# Substitutions in a minibinder against a Pseudonocardia CBS domain-containing protein

This site on a CBS domain-containing protein from Pseudonocardia poses a problem of mixed chemistry. Its largely helical surface sets aliphatic and aromatic side chains among charged ones, so a binder must cover the nonpolar groups without burying unpaired charges. All structures and binding effects here are computed, not measured.

Target sequence: MKAGDIVEQLPTVTTADLVSTAVRLMAQAHLPGLIIVDEQSRPRTVLPGTQVLRLSVPRTHQEDPALVRTIDEPHADAFWQELGDLTVGDCLPRPPARPATVPPEATLLEVAALMARLRSPLVAVVDRAGVLVGAITLERLLRTLAAAEPGG

Starting 68-residue binder: GPSPAEVVRRLRATIARLRRRGVDSERHMGPIFAIVEDLIDRFEAAGVGQDPELEDVLRRYLPHLERI

Here is the predicted structure of the unmutated complex.
């Protein structure tokens, strides 16, 4: 069984997309991050969920005590206001994380080794032109390996 | 500061409390809560000390969430 046999069509974003869109996609798909693609659908980098959390802390609360005094419903709205204008490109970590990539012909053991080596719970599957075919999550890989039990 | 286990416990308790108040739907915080819960699950699976960056993010995020 190869990477191409278990690859999933997962949501992606570009650097021009709003971070709020990326947040919703991440949450809906239960993803640890989103692959960021260029206009030719080639993986460029990853937006990690940890970076989303860092950005959702209201900077205005740290710099403006008047805003800190609104700790009920307006406080929750401030999280979305802080994100509302930011694009994915504005918010990439420095240096940007490179996505782990494999061809569809990669074995599942090769995918597992790459995830472990790079500590990446998400691997992009790309064709010969580097265009994204889909992705493999750690959960998908583990479920597949558990169901396939070794021949012994 | 609090132990990693206490940080996780308090994050979960806070999210549960805010969900009972309807903050997830009425203030559209559901996606953020889902991301935090997924990160907590990942942190627990990795084990203490195995992902210090993730631990730091969760620890720093806790007081901001508790203020809501």
């Amino acid at each position: 069984m190869k990477a191409g046999d278990i690859v999933e069509q997962l949501p992606t974003v570009t650097t021009a997309d709003l971070v709020s869109t990326a947040v919703r996609l991440m949450a809906q798909a239960h993803l640890p991050g989103l692959i960021i693609v260029d206009e030719q659908s080639r993986p460029r980098t990853v937006l990690p969920g940890t970076q989303v959390l860092r950005l959702s802390v209201p900077r205005t609360h740290q710099e403006d005590p008047a805003l800190v005094r609104t700790i009920d419903e307006p406080h929750a709205d401030a999280f979305w206001q802080e994100l509302g204008d930011l694009t994915v490109g504005d918010c990439l970590p420095r240096p940007p994380a490179r996505p782990a990539t494999v061809p569809p012909e990669a074995t599942l053991l090769e995918v597992a080794a790459l995830m472990a080596r790079l500590r990446s719970p998400l691997v992009a599957v790309v064709d010969r032109a580097g265009v994204l075919v889909g992705a493999i999550t750690l959960e998908r890989l583990l479920r597949t390996l558990a169901a396939a039990e070794p021949g012994g | 500061g609090p132990s990693p286990a206490e940080v996780v416990r308090r994050l979960r308790a806070t999210i549960a409390r805010l969900r009972r108040r309807g903050v997830d739907s009425e203030r559209h915080m559901g996606p953020i809560f889902a991301i935090v819960e997924d990160l907590i699950d990942r942190f627990e699976a990795a084990g203490v000390g195995q992902d210090p960056e993730l631990e730091d993010v969760l620890r720093r995020y806790l007081p901001h969430l508790e203020r809501i």

The starting binder meets the site mainly through helices 2 and 3. Each mutant is compared with the parent sequence, meaning the best design up to that point. Residues belong to the binder unless identified as the target's.

## 1. V23L/Y61R/R67K

V23L/Y61R/R67K may render the binder less potent than the parent sequence, according to the prediction. In the parent, loop residue V23 grazes target A76, R67 rests on target H75, and Y61 covers target L53 and V57 while hydrogen-bonding to target S56. The mutant has no reliable pose. A charge at position 61 could suit that nonpolar patch poorly, but no single substitution can be blamed.

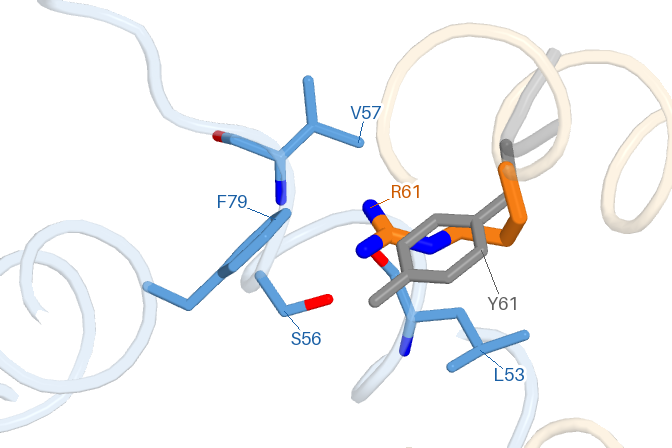
Y61R is laid onto the parent pose, with the old side chain gray, the new one orange and target L53, S56, V57 and F79 blue. In every panel, a dashed line is a polar contact in that particular model; the description keeps to bonds found in a majority of the models.

## 2. L58D

After L58D, the binder is predicted to lose affinity relative to the parent sequence. L58, in helix 3, makes no lasting target contact, and the mutant cannot be placed with confidence. Aspartate may destabilize the helix or bring a charge into nonpolar surroundings.

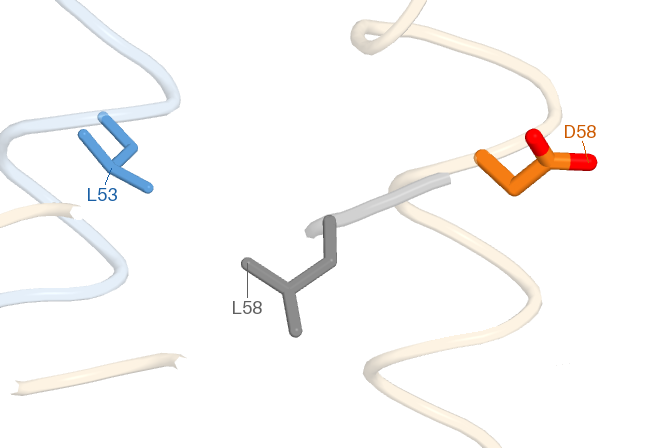
L58D is overlaid on the parent pose beside target L53.

## 3. L58F

Grafting L58F onto the parent sequence improves its modelled grip on the target. Unlike leucine, the phenyl ring packs steadily against target L53, which suggests that added nonpolar reach helps here. The pose also shifts: H28 trades its backbone hydrogen bond with target W80 for packing against target S20 and L83, M29 moves from target F79 to W80, and R27 leaves target A76. L58F is carried forward.

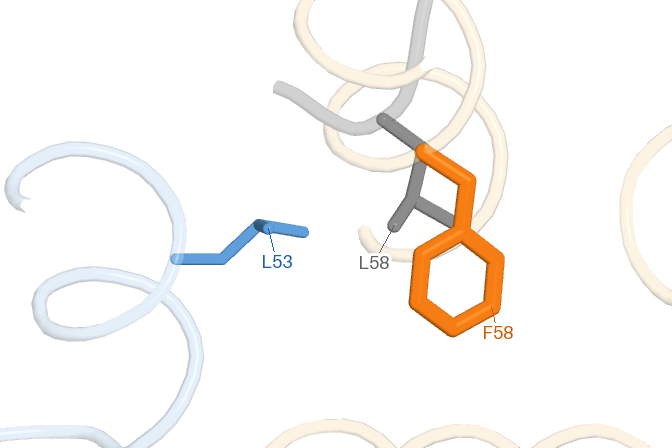
L58F is shown with target L53.

## 4. L54F

L54F is expected to weaken the complex greatly relative to the new parent sequence. L54, in helix 3, only brushes target T50, and the mutant yields no dependable pose. So marginal a contact does not explain the loss, although the ring might disrupt the binder's own packing.

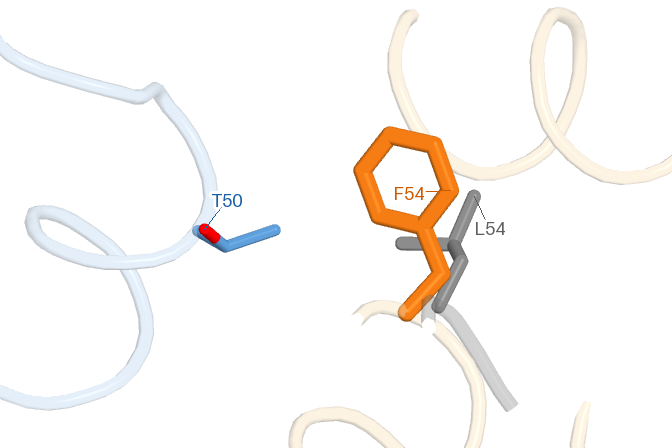
L54F is shown with target T50.

## 5. I35L

With I35L in place, the target is predicted to be engaged less well than by the parent sequence. I35, in helix 2, nests among target V23, M26, A27, G49 and V52. Leucine keeps only target V23 and G49 from this set and adds target L53, which F58 releases as the pose shifts. New contacts elsewhere do not compensate, suggesting that the pocket prefers isoleucine's β-branched shape.

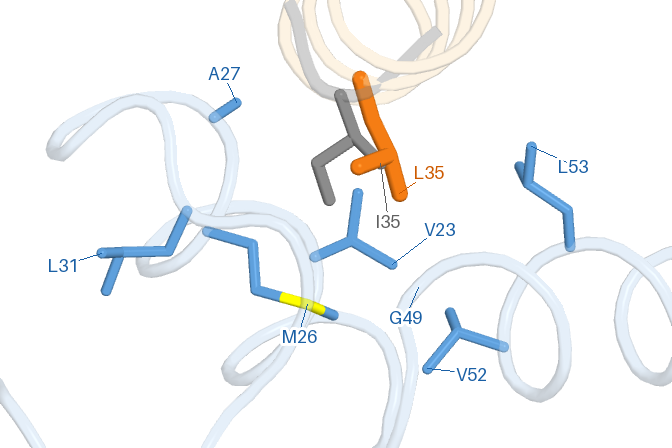
I35L is shown among target V23, M26, A27, L31, G49, V52 and L53.

## 6. I32F/R42F/F58I

Computed binding strength for I32F/R42F/F58I is far lower than for the parent sequence. The original side chains lie against target V52, P32 and L53, respectively, and the mutant has no trustworthy placement. Crowding by two new rings on helix 2 and loss of the ring at position 58 are both plausible causes, but they cannot be separated.

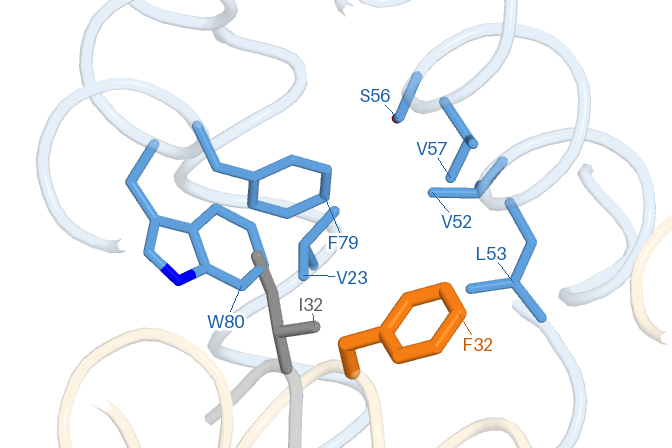
I32F is shown with target V23, V52, L53, S56, V57, F79 and W80.

## 7. I35H

I35H is predicted to render the binder much less potent than the parent sequence. No convincing pose replaces the one in which isoleucine fills the pocket around target M26 and V52. A flat, polar imidazole probably matches neither the shape nor the nonpolar lining.

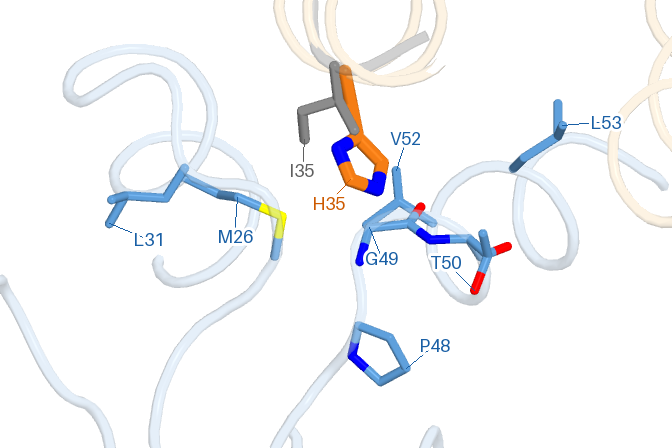
I35H is laid onto the parent pose near target M26, L31, G49, V52 and L53.

## 8. R27K

After R27K, the binder shows roughly the same predicted affinity as the parent sequence. This loop arginine has no persistent partner in the parent, and lysine only skims target Q81. In the shifted pose, I32 gains target W80 and R67 gains target R69, while H28 loses target L83. The position appears to tolerate either cation, and the parent keeps R27.

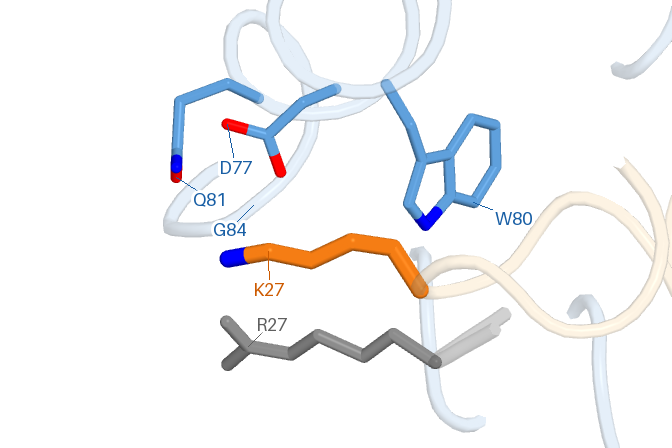
R27K is shown with target D77, W80, Q81 and G84.

## 9. P31S

Grafting P31S onto the parent sequence sharply loosens its modelled grip. P31, early in helix 2, sits against target V23, whereas the serine mutant has no well-defined pose. Proline may supply both a compact nonpolar surface and a backbone constraint that serine lacks.

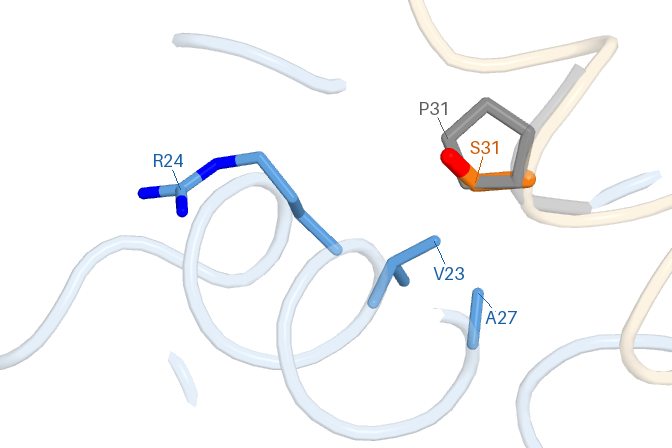
P31S is overlaid on the parent pose beside target V23, R24 and A27.

## 10. E26R/P31D/I35H

E26R/P31D/I35H is expected to give a much weaker complex than the parent sequence. Loop residue E26 has no stable target contact, while P31 and I35 both meet the nonpolar surface around target V23. The mutant cannot be positioned reliably. I35H alone already causes a large predicted loss, so the effects of the other two substitutions remain unknown.

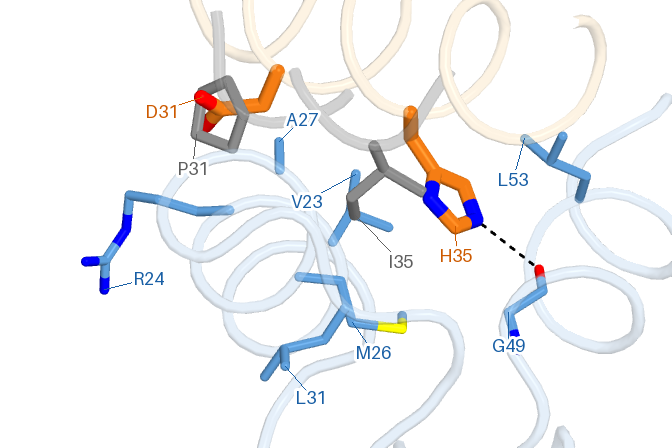
I35H and P31D are shown with target V23, R24, M26, A27, L31, G49 and L53.

## 11. Y61F

With Y61F in place, modelled engagement of the target is worse than for the parent sequence. Y61, in helix 3, contacts target L53, R54 and V57, whereas phenylalanine contacts target L53 and S56. The binder shifts, gaining a salt bridge from R27 to target D77 but losing packing at H28 and M29. The hydroxyl may help orient the ring, although it makes no evident hydrogen bond to the target in this parent.

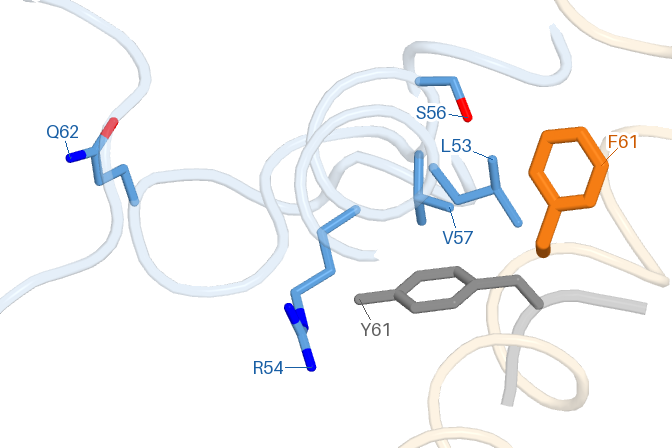
Y61F is shown with target L53, R54, S56, V57 and Q62.

## 12. L54I

Predicted binding strength for L54I is lower than for the parent sequence. Leucine makes only glancing contact with target T50, and the mutant's pose is uncertain, so contacts offer little explanation. Together with L54F, the result suggests that leucine's shape matters beyond its hydrophobicity.

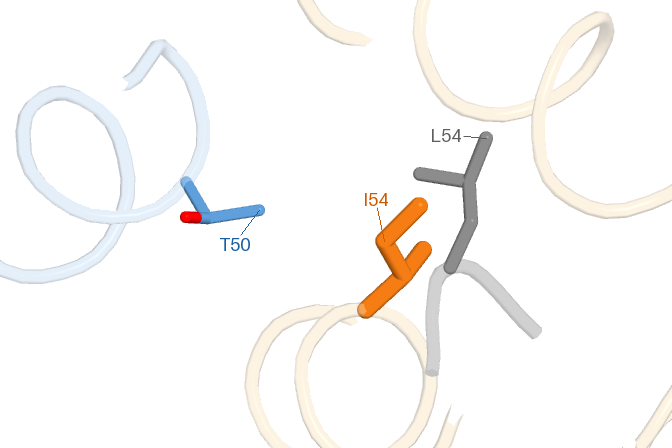
L54I is shown with target T50.

## 13. Y61I

Y61I is predicted to leave the binder far less potent than the parent sequence. Tyrosine spans target L53, R54 and V57, while the isoleucine mutant finds no credible pose. The loss exceeds that of Y61F, suggesting that this surface needs the reach and flat face of an aromatic ring.

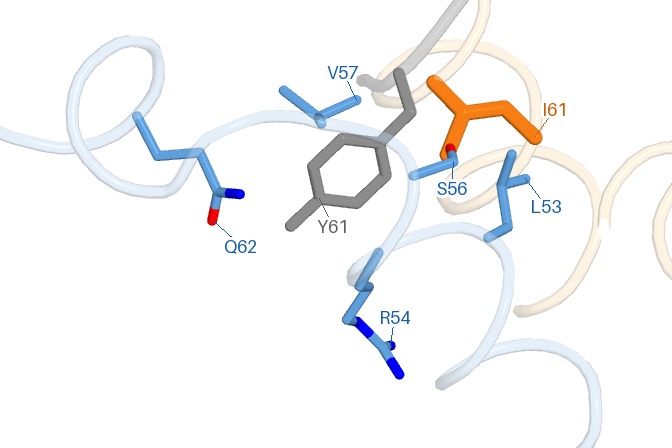
Y61I is laid onto the parent pose near target L53, R54, S56, V57 and Q62.

## 14. V57L

After V57L, the binder shows a large predicted gain in affinity over the parent sequence. Valine, in helix 3, touches target T50 and L53, whereas leucine lies against target L53 and R54. Elsewhere, I32 gains target W80 and Y61 releases target R54. The longer side chain probably fits this surface more closely, and leucine also favors helices more than valine does. V57L joins L58F in the parent sequence.

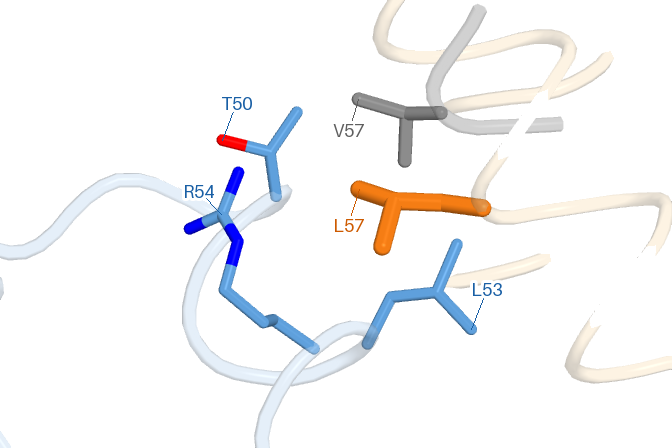
V57L is shown with target T50, L53 and R54.

## 15. H64Y

Grafting H64Y onto the parent sequence greatly loosens its computed grip. Histidine, late in helix 3, rests on target P58 and H61. Tyrosine leaves both, contacting target I71 and hydrogen-bonding to the backbone of target A76. In this background, the new contacts apparently fail to make up for the old ones.

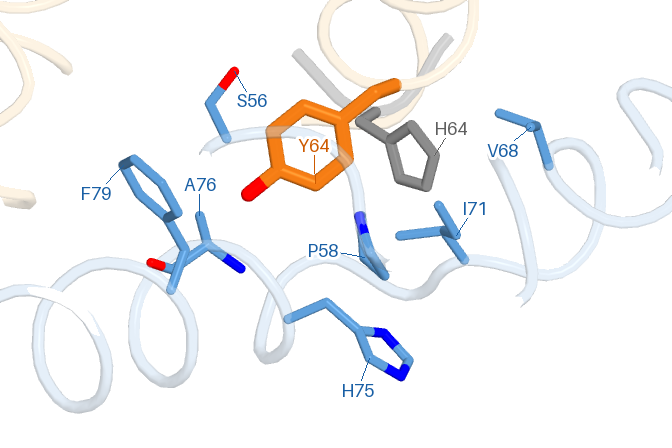
H64Y is shown with target S56, P58, V68, I71, H75, A76 and F79.

## 16. M29F

M29F is expected to weaken the complex severely relative to the parent sequence. Methionine, near the start of helix 2, leans on target W80. Phenylalanine keeps that partner and adds target A76, while V36 reaches target L53 in a shifted pose. These added contacts do not explain the loss, although a rigid ring may fit less easily than flexible methionine.

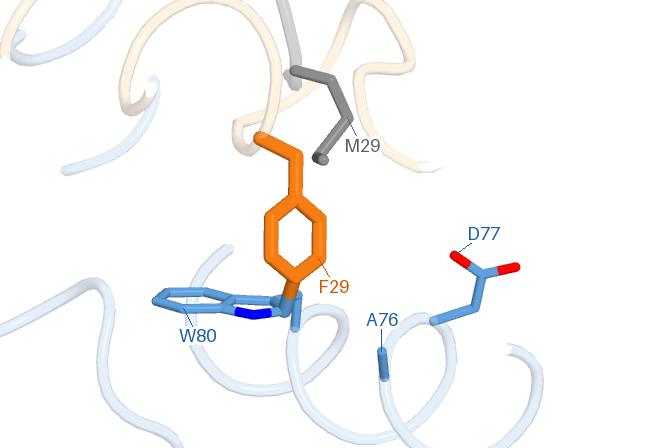
M29F is shown with target A76, D77 and W80.

## 17. Y61W/H64Y/L65Y

With Y61W/H64Y/L65Y in helix 3, the target is predicted to be engaged better than by the parent sequence. W61 retains tyrosine's packing against target L53 and V57 and forms a hydrogen bond to target S56. Y64 keeps histidine's partners, target P58 and H61, and adds target V57 and I71. Where L65 has no regular contact, Y65 packs against target S56 and W80, hydrogen-bonding to the backbone of the former and also to the latter.

As the pose shifts, R21 forms a salt bridge with target E73, binder V23 meets target W80, and I32 moves from target W80 to S56. Since H64Y alone is strongly unfavorable, the three rings may depend on one another, and none earns separate credit. All three are retained.

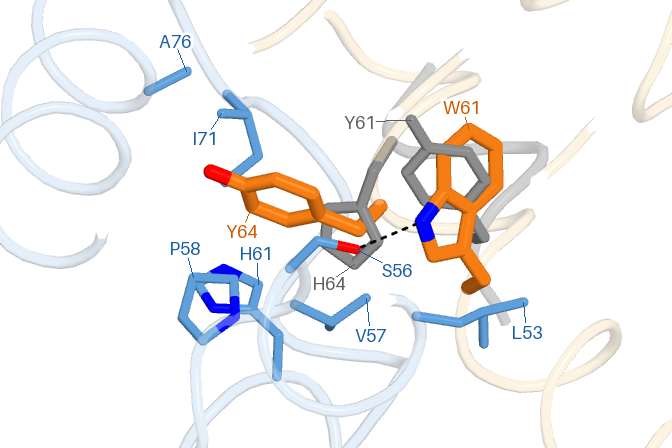
H64Y and Y61W are shown with target L53, S56, V57, P58, H61, I71 and A76.

## The resulting design and the target's preferences

The best design carries V57L/L58F/Y61W/H64Y/L65Y. It is predicted to bind far better than the starting binder, with a confidently modelled interface.

Final sequence: GPSPAEVVRRLRATIARLRRRGVDSERHMGPIFAIVEDLIDRFEAAGVGQDPELEDLFRRWLPYYERI

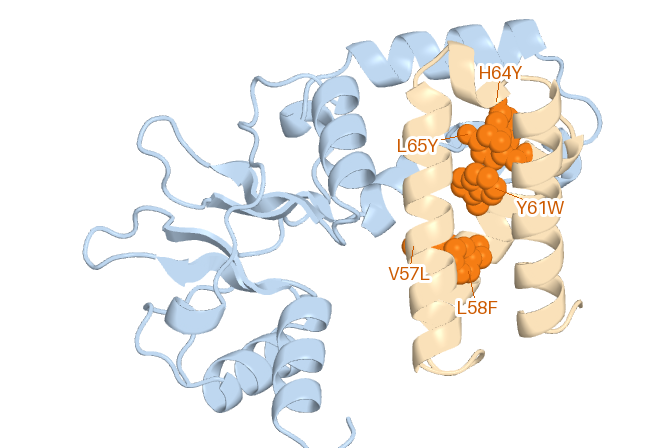
The final complex shows the target in pale blue, the binder in pale orange and the side chains that differ from the start as orange spheres.

The predictions favor a closely fitted nonpolar face on two helices. On helix 2, they favor isoleucine at 35 in the pocket around target M26 and V52, proline at 31 against target V23, and flexible methionine at 29 on target W80. On helix 3, they favor leucine at 57 and phenylalanine at 58, both on target L53, and an aromatic side chain at 61, preferably one with a hydrogen-bond donor. W61, Y64 and Y65 are favored as a set, covering target S56, V57, P58, I71 and W80.

The predictions disfavor the polar replacements tried at 31, 35 and 58, isoleucine at 61, phenylalanine at 29, and tyrosine at 64 on its own. They also discourage treating nonpolar side chains as interchangeable: leucine is preferred at 54 and isoleucine at 35, even over their own isomers.